The target is an OmpR/PhoB-type domain-containing protein from Actinomycetes, possibly a single domain of it: MRTSDHPNLADELTAPKPRKIIALLVMQANHIVPTTAMARELWGDNPPASVQTTLQTYVLQARRLLGRALGLSPADVARRILVTKFGGYQLNLSQRSVDVNEFARLAAEGQQAFIEGEDERAVRLLTEALDLWSGPPLVDIQAGPLLSAEIRRLEENRLTVQMQVVDAKLRLALHDQLPGELAGLAAQYPRNENLHAQYMLALYRCGRCPDALDVFRRLRERLVDELGLEPSLKIQALHRAMLAADPALDHGAVPTEGNLLLDRFAPTAPGREPWVTRRAS

The starting design is a 90-residue minibinder: SMSLKEQGRYYAERGRIFQQAQILAQRALSKEKPTKEDVDEMVDGAIEFVRIAGSDDQEELIERIESAREEGSQFGAFLAFLAWVVRQNQ

Structure prediction before any mutation:
Amino acid sequence: MRTSDHPNLADELTAPKPRKIIALLVMQANHIVPTTAMARELWGDNPPASVQTTLQTYVLQARRLLGRALGLSPADVARRILVTKFGGYQLNLSQRSVDVNEFARLAAEGQQAFIEGEDERAVRLLTEALDLWSGPPLVDIQAGPLLSAEIRRLEENRLTVQMQVVDAKLRLALHDQLPGELAGLAAQYPRNENLHAQYMLALYRCGRCPDALDVFRRLRERLVDELGLEPSLKIQALHRAMLAADPALDHGAVPTEGNLLLDRFAPTAPGREPWVTRRAS
Amino acid sequence: SMSLKEQGRYYAERGRIFQQAQILAQRALSKEKPTKEDVDEMVDGAIEFVRIAGSDDQEELIERIESAREEGSQFGAFLAFLAWVVRQNQ
Repeated sequence: MRTSDHPNLADELTAPKPRKIIALLVMQANHIVPTTAMARELWGDNPPASVQTTLQTYVLQARRLLGRALGLSPADVARRILVTKFGGYQLNLSQRSVDVNEFARLAAEGQQAFIEGEDERAVRLLTEALDLWSGPPLVDIQAGPLLSAEIRRLEENRLTVQMQVVDAKLRLALHDQLPGELAGLAAQYPRNENLHAQYMLALYRCGRCPDALDVFRRLRERLVDELGLEPSLKIQALHRAMLAADPALDHGAVPTEGNLLLDRFAPTAPGREPWVTRRAS
Repeated sequence: SMSLKEQGRYYAERGRIFQQAQILAQRALSKEKPTKEDVDEMVDGAIEFVRIAGSDDQEELIERIESAREEGSQFGAFLAFLAWVVRQNQ
């Protein structure tokens, strides 16, 4: 015998606008989503004449759906979970951690430690932030401008944190841990010069200079073949320093300004030879 | 008392639950008329994650997610998971 569904619930579960509101608010959990952004997500360039009234109706339906799932009245949902805020709406996933994304908090604290040169703390915090990733944040959906921007922001933040962890580990002389991880990252981002520079330096410090030089050669071939561009002057300077066995590449050498490895290499003047130690005359 | 390693593991698990809710929200929007396969994928993915997380109420939660499969409701499965996420943070 089939149990009958409550007619209003079945309609609400198939109604696309309240579902889209819940999903949008979950994607932006703990943040106010402005009514203008919600309207653009729901209707694009073709909003109804009475946007505010229509949106309020869909929010009520969203609250009813959530209330049933949570065992709460719609009034309790409106007070605690899907709340009206100044200029929009907010979905609260937790009262304390609801206003702060845990990844964003760890990443911000770790980034600050990285900038301040507290490398052990930076590695700990940034690695913990990366451990929160269980898979890609991307889904195959018709995303509006807000969801698409959020997806891109998450991917850019992840890559930035990955590069900062590697750089902090290099500053801590933990290069023995890095070649396998960097091989994977370089394959995932085949034209990213900073990742390749980090990979080159890790290999070099592991005593694998020929492998480091091969990393540069493959990057150069890819940039030339795909983009018609030579590598930047900064990574070319790193390459020349490796050919010259420059002491600046050793752990504990002179620290440089900048947040990432390549920012610490100044371009050399045209025609200057990096091979001073190879020329006895 | 919790060591620094235990604190790190605790925050990592909570972040994974939060991120999983966002991933499932994106899937719930992928099609306006989900197929049976879409429903099955949502249900199976949500249940797998709940089992890995090892929550005290996982049997009751899994039953709610499975009932959404019987109803053919991809969004219903997502909503059951979201309700659990909300309760975990209370």

The site centres on a target helix carrying R19, K20, I22, A23, L24, V26 and M27. Its nonpolar side chains form a largely hydrophobic surface with the target's L65, A69, L70, I81 and L93, which the binder covers mainly with helices 2 and 5. All structures and binding changes here are computed predictions, not experimental observations. Each round is compared with the reference, the best design up to that point.

Do F to I at position 18 and R to S at position 87 reduce the binder's affinity for the target?

No, predicted affinity increases, and this variant becomes the reference. On helix 2, F18 lies against the target's A29 and L93, while the smaller isoleucine keeps only L93. On helix 5, serine gives up the arginine's faint contact with target A69 and L70. The binder also shifts, and this round alone cannot separate the two mutations.

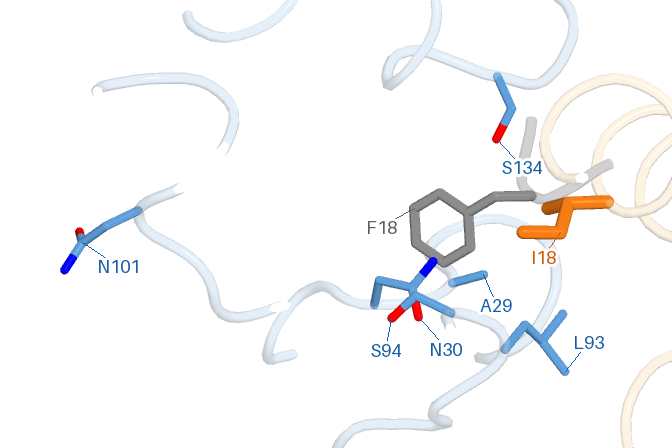
F to I at position 18, with the old side chain gray, the new one orange and target residues, including A29 and L93, blue. Throughout, dashed lines are the polar contacts of just the one model drawn; the text goes by what most predictions agree on, which may be fewer bonds.

How is binding affected by S to R at position 87?

Positively, the model predicts, so arginine returns to the reference. Serine has no steady partner, whereas arginine hydrogen-bonds to the backbone of target L70, suggesting that reach matters here. The reference now differs from the start only by I18, so that mutation is favorable on its own.

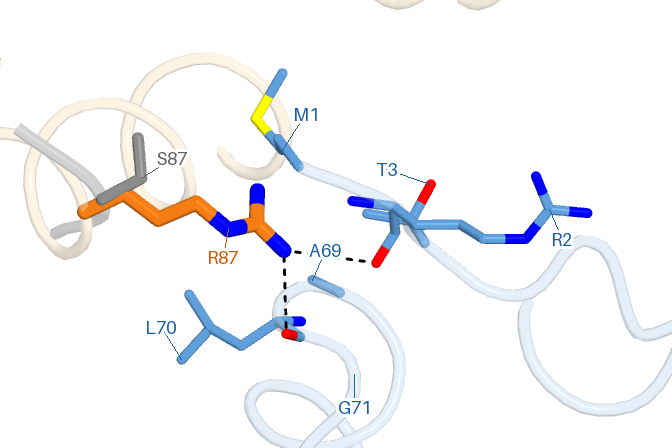
S to R at position 87, near target A69, L70 and G71.

What is the binding outcome of Q to H at position 19 with V to E at position 86?

A predicted reduction, and neither is kept. Histidine gains contact with target L138. Glutamate trades the valine's packing against target L70 and I81 for a salt bridge to R80, and the binder's nearby L82 and A83 lose contacts too. A charge probably suits this hydrophobic patch poorly, though the mutations are not tested apart.

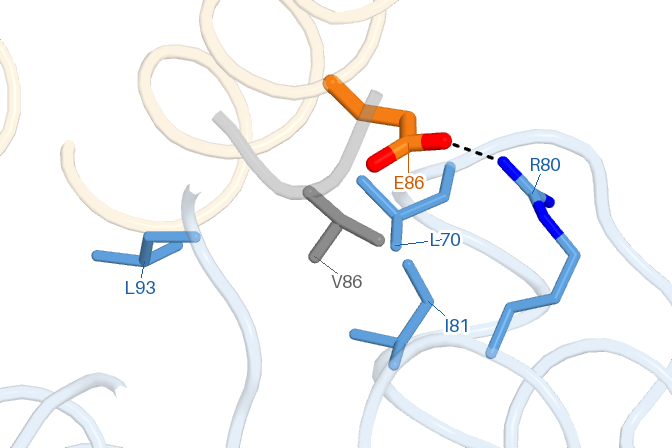
V to E at position 86, with target L70, R80, I81 and L93.

Would L to K at position 29 hurt the binder's grip on the target?

Yes, it is expected to weaken binding greatly, so leucine stays. From helix 2, leucine rests against target K20 and A23. Lysine leaves them for M27 and a salt bridge with target E41, and the binder moves. The ion pair apparently fails to repay the lost packing.

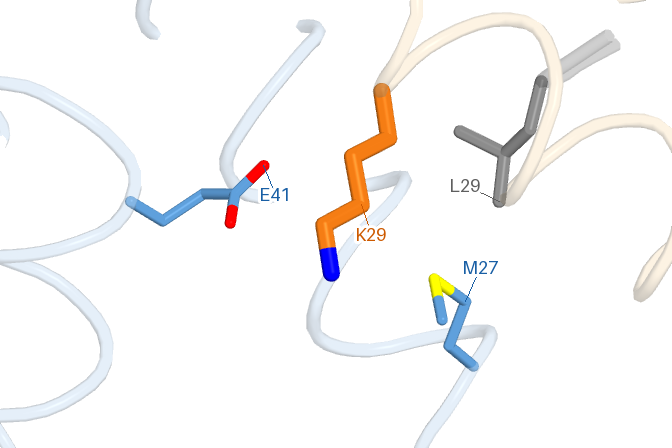
L to K at position 29, with target M27 and E41.

What is the verdict on F to E at position 75: tighter, looser or the same binding?

Much looser, by prediction, and the reference stands. The ring of F75, on helix 5, covers target R19 and I22. Glutamate keeps only R19, with no salt bridge despite the opposite charges, and the binder's L79 slips off target A69. This spot seems to need a broad nonpolar surface.

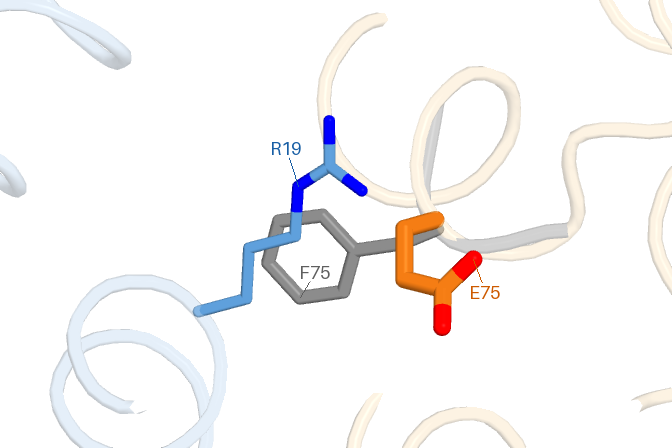
F to E at position 75, beside target R19.

Do A to V at position 28 and L to Y at position 61 lower the binder's affinity?

No, computed affinity rises, and both enter the reference. Valine, on helix 2, reaches target A23 where alanine has no steady contact. Position 61, on helix 4, stays off the target either way. As the binder resettles, its L29 gains target L24 and its R64 hydrogen-bonds to the backbone of target A69, although V86 loses target I81. Filling the space over the small A23 plausibly helps, but tyrosine may contribute indirectly.

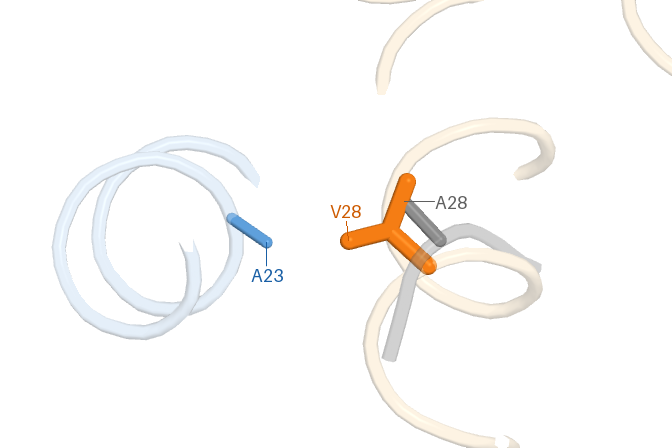
A to V at position 28, beside target A23.

How does binding respond to Y to L at position 10 with A to F at position 25?

Very negatively in the model, and both are dropped. Position 10, on helix 1, has no lasting contact in either form. The binder's A25 fits against target A23, V26 and M27, whereas phenylalanine meets I22 and A23, and the binder's V28 and L29 lose packing. The ring is probably too bulky for a place where the helices approach closely.

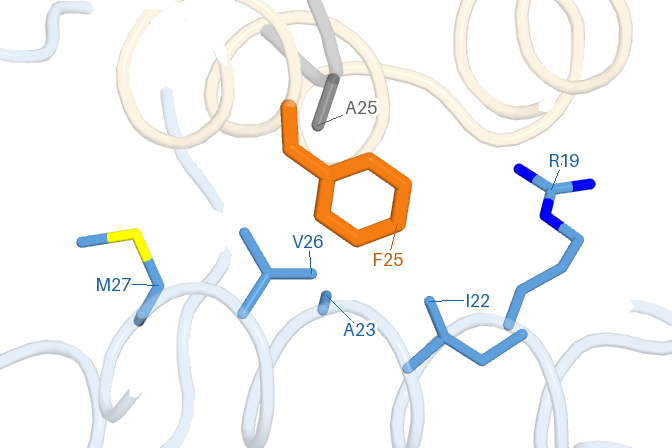
A to F at position 25, with target I22, A23, V26 and M27.

What comes of R to E at position 9 with Q to H at position 19?

No meaningful shift in predicted binding, so the reference is unchanged. Position 9, on helix 1, holds no target residue with either charge, and histidine loses only the glutamine's glancing contact with target S134. This hints that E86 is the costlier mutation in the earlier pairing with H19.

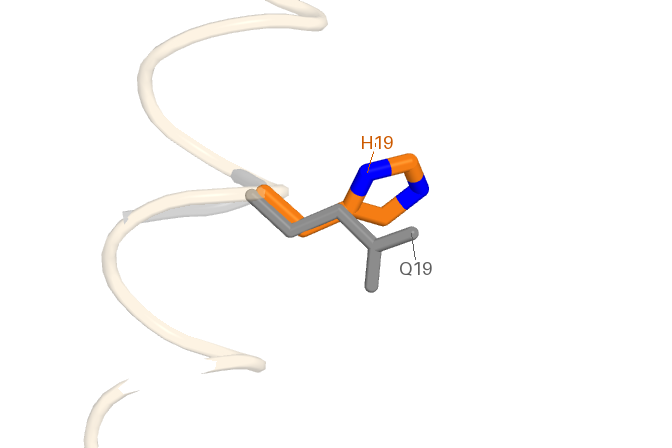
Q to H at position 19, with no target residue near enough to draw.

Would Y to S at position 11, A to Y at position 21 and L to F at position 29 together hurt the binder's grip?

Yes, modelled binding weakens sharply, and none is retained. Position 11 moves from target V98 to D131, Y21 presses on target V26 and L93, and F29 exchanges target K20 for M27 and E41. Meanwhile the binder's Q22 loses its packing and backbone hydrogen bond with target V26. The larger rings may displace that glutamine, but no single mutation can be blamed.

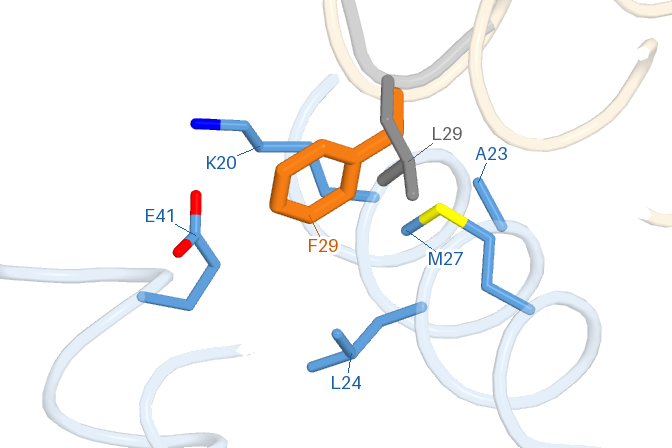
L to F at position 29, with target K20, A23, L24, M27 and E41.

Is binding tighter, looser or the same with Y to I at position 11, L to S at position 29 and L to P at position 82?

Far looser, as predicted, and the reference holds. The variant cannot be placed on the target with confidence, so its contacts are unknown. In the reference, Y11 touches target V98, L29 covers target K20, A23 and L24, and L82 meets target V26 and L93. Proline may disrupt helix 5, and serine offers little nonpolar surface, but their shares are unresolved.

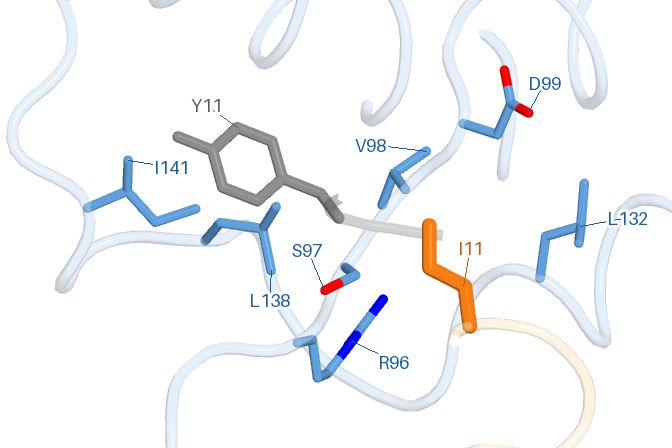
Y to I at position 11, overlaid on the reference pose near target V98, L132 and L138.

Does affinity fall with I to P at position 17, V to I at position 86 and Q to L at position 90?

No, it is predicted to increase, and all three join the reference. Valine touches only target L70, while the slightly larger isoleucine also reaches I81 and L93. L90 just grazes target L72 and R80, and position 17 has no steady contact before or after. The binder's A83 and R87 also engage target L70. Fuller hydrophobic packing at 86 is a likely explanation, though it is not isolated.

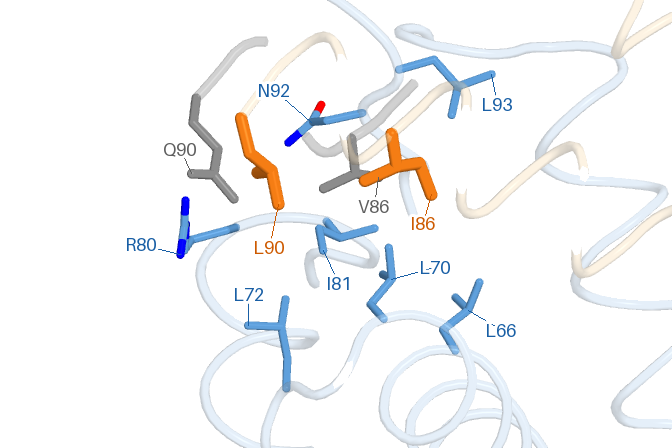
V to I at position 86 and Q to L at position 90, with target L70, L72, R80, I81 and L93.

How is binding affected by Y to S at position 10 with L to Q at position 29?

Hardly at all in the prediction, and neither is adopted. Position 10 remains off the interface. Glutamine keeps target K20 and A23, swaps L24 for M27 and hydrogen-bonds to the K20 backbone, perhaps offsetting packing lost by the binder's A25 and V28. A polar side chain can thus be tolerated at 29.

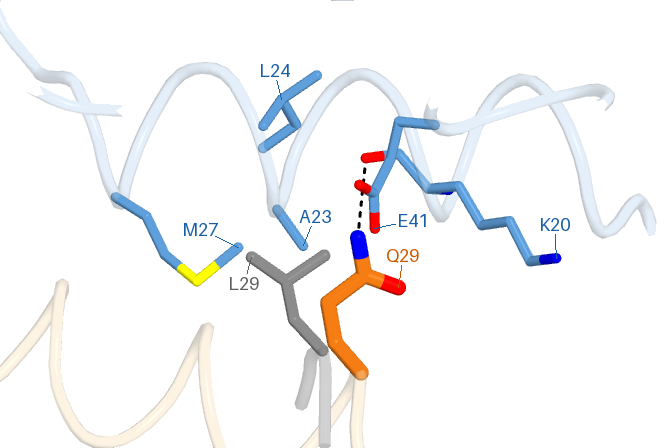
L to Q at position 29, with target K20, A23, L24 and M27.

What is the binding outcome of R to M at position 87?

No real change is computed, and arginine stays. Methionine replaces the hydrogen bond to the backbone of target L70 with packing against the same residue. Given the poorer showing of serine, reaching L70 seems to matter more than charge.

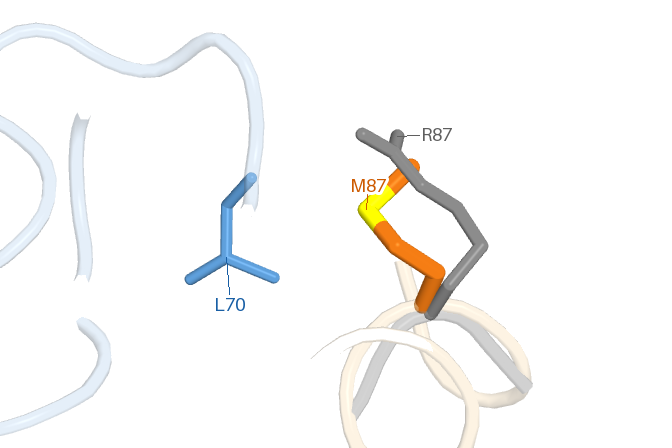
R to M at position 87, beside target L70.

Would I to V at position 62 loosen the binder's hold?

No, binding is expected to hold steady, and the reference keeps isoleucine. Neither side chain has a stable target contact from this position on helix 4, and removing one methyl group is a mild change.

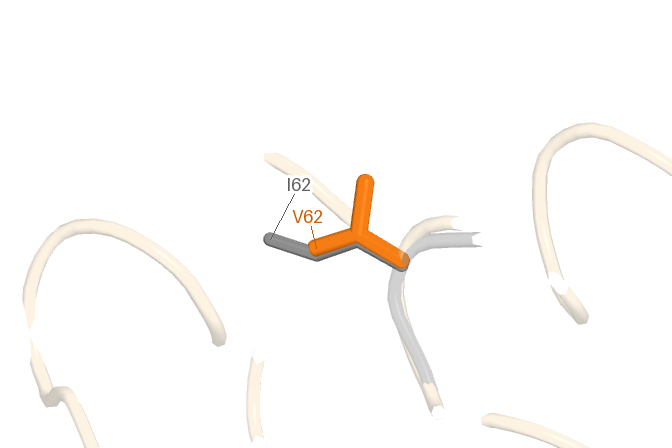
I to V at position 62, with no target residue close enough to show.

What is the verdict on V to I at position 28: tighter, looser or the same?

The same, according to the model, so valine remains. Both branched side chains rest on target A23, and the extra carbon finds no new partner.

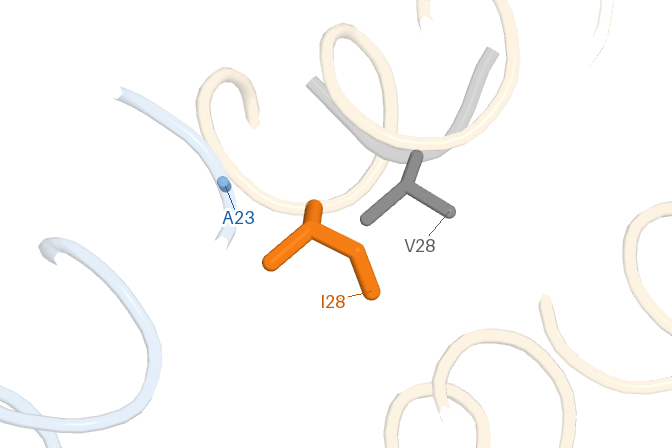
V to I at position 28, beside target A23.

Do L to R at position 29 and L to F at position 79 reduce the binder's affinity?

No, predicted affinity is steady, and neither is carried forward. Arginine loses target K20 but keeps A23 and L24 and forms a salt bridge with E41. On helix 5, phenylalanine extends beyond target A69 to I22, L65 and L66, while the binder's V28 and A83 lose their contacts. Gains and losses may cancel, so neither mutation is shown to be neutral alone.

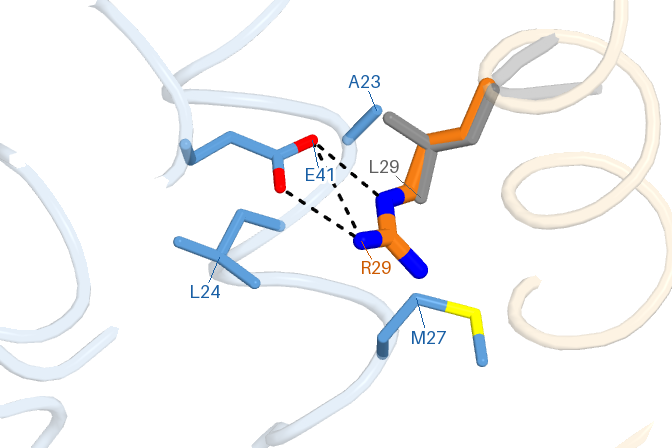
L to R at position 29, with target A23, L24, M27 and E41.

Which design comes out best overall?

It carries P17, I18, V28, Y61, I86 and L90, has a confidently modelled interface, and is predicted to bind far better than the start: SMSLKEQGRYYAERGRPIQQAQILAQRVLSKEKPTKEDVDEMVDGAIEFVRIAGSDDQEEYIERIESAREEGSQFGAFLAFLAWVIRQNL

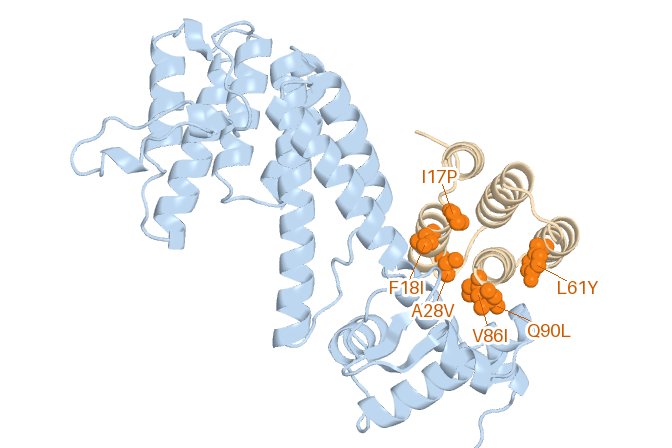
The whole final complex, with the target pale blue, the binder pale orange and side chains that differ from the start as orange spheres.

What does this target want from a binder?

The predictions favor closely fitted, mostly nonpolar side chains on two helices. On binder helix 2, that means I18 against target L93, a small A25, and V28 and L29 around target A23, with Q22 hydrogen-bonding to the backbone of target V26 and M27. On helix 5, it means F75 over target R19 and I22, hydrophobic residues at 79 and 82, I86 among target L70, I81 and L93, and a side chain at 87 long enough to reach L70.

The predictions argue most directly against lysine at binder position 29 and glutamate at 75. From combined mutations, they also caution against rings at 21, 25 and 29, proline at 82 and glutamate at 86. No variant that trades away nonpolar packing for a salt bridge is predicted to bind better.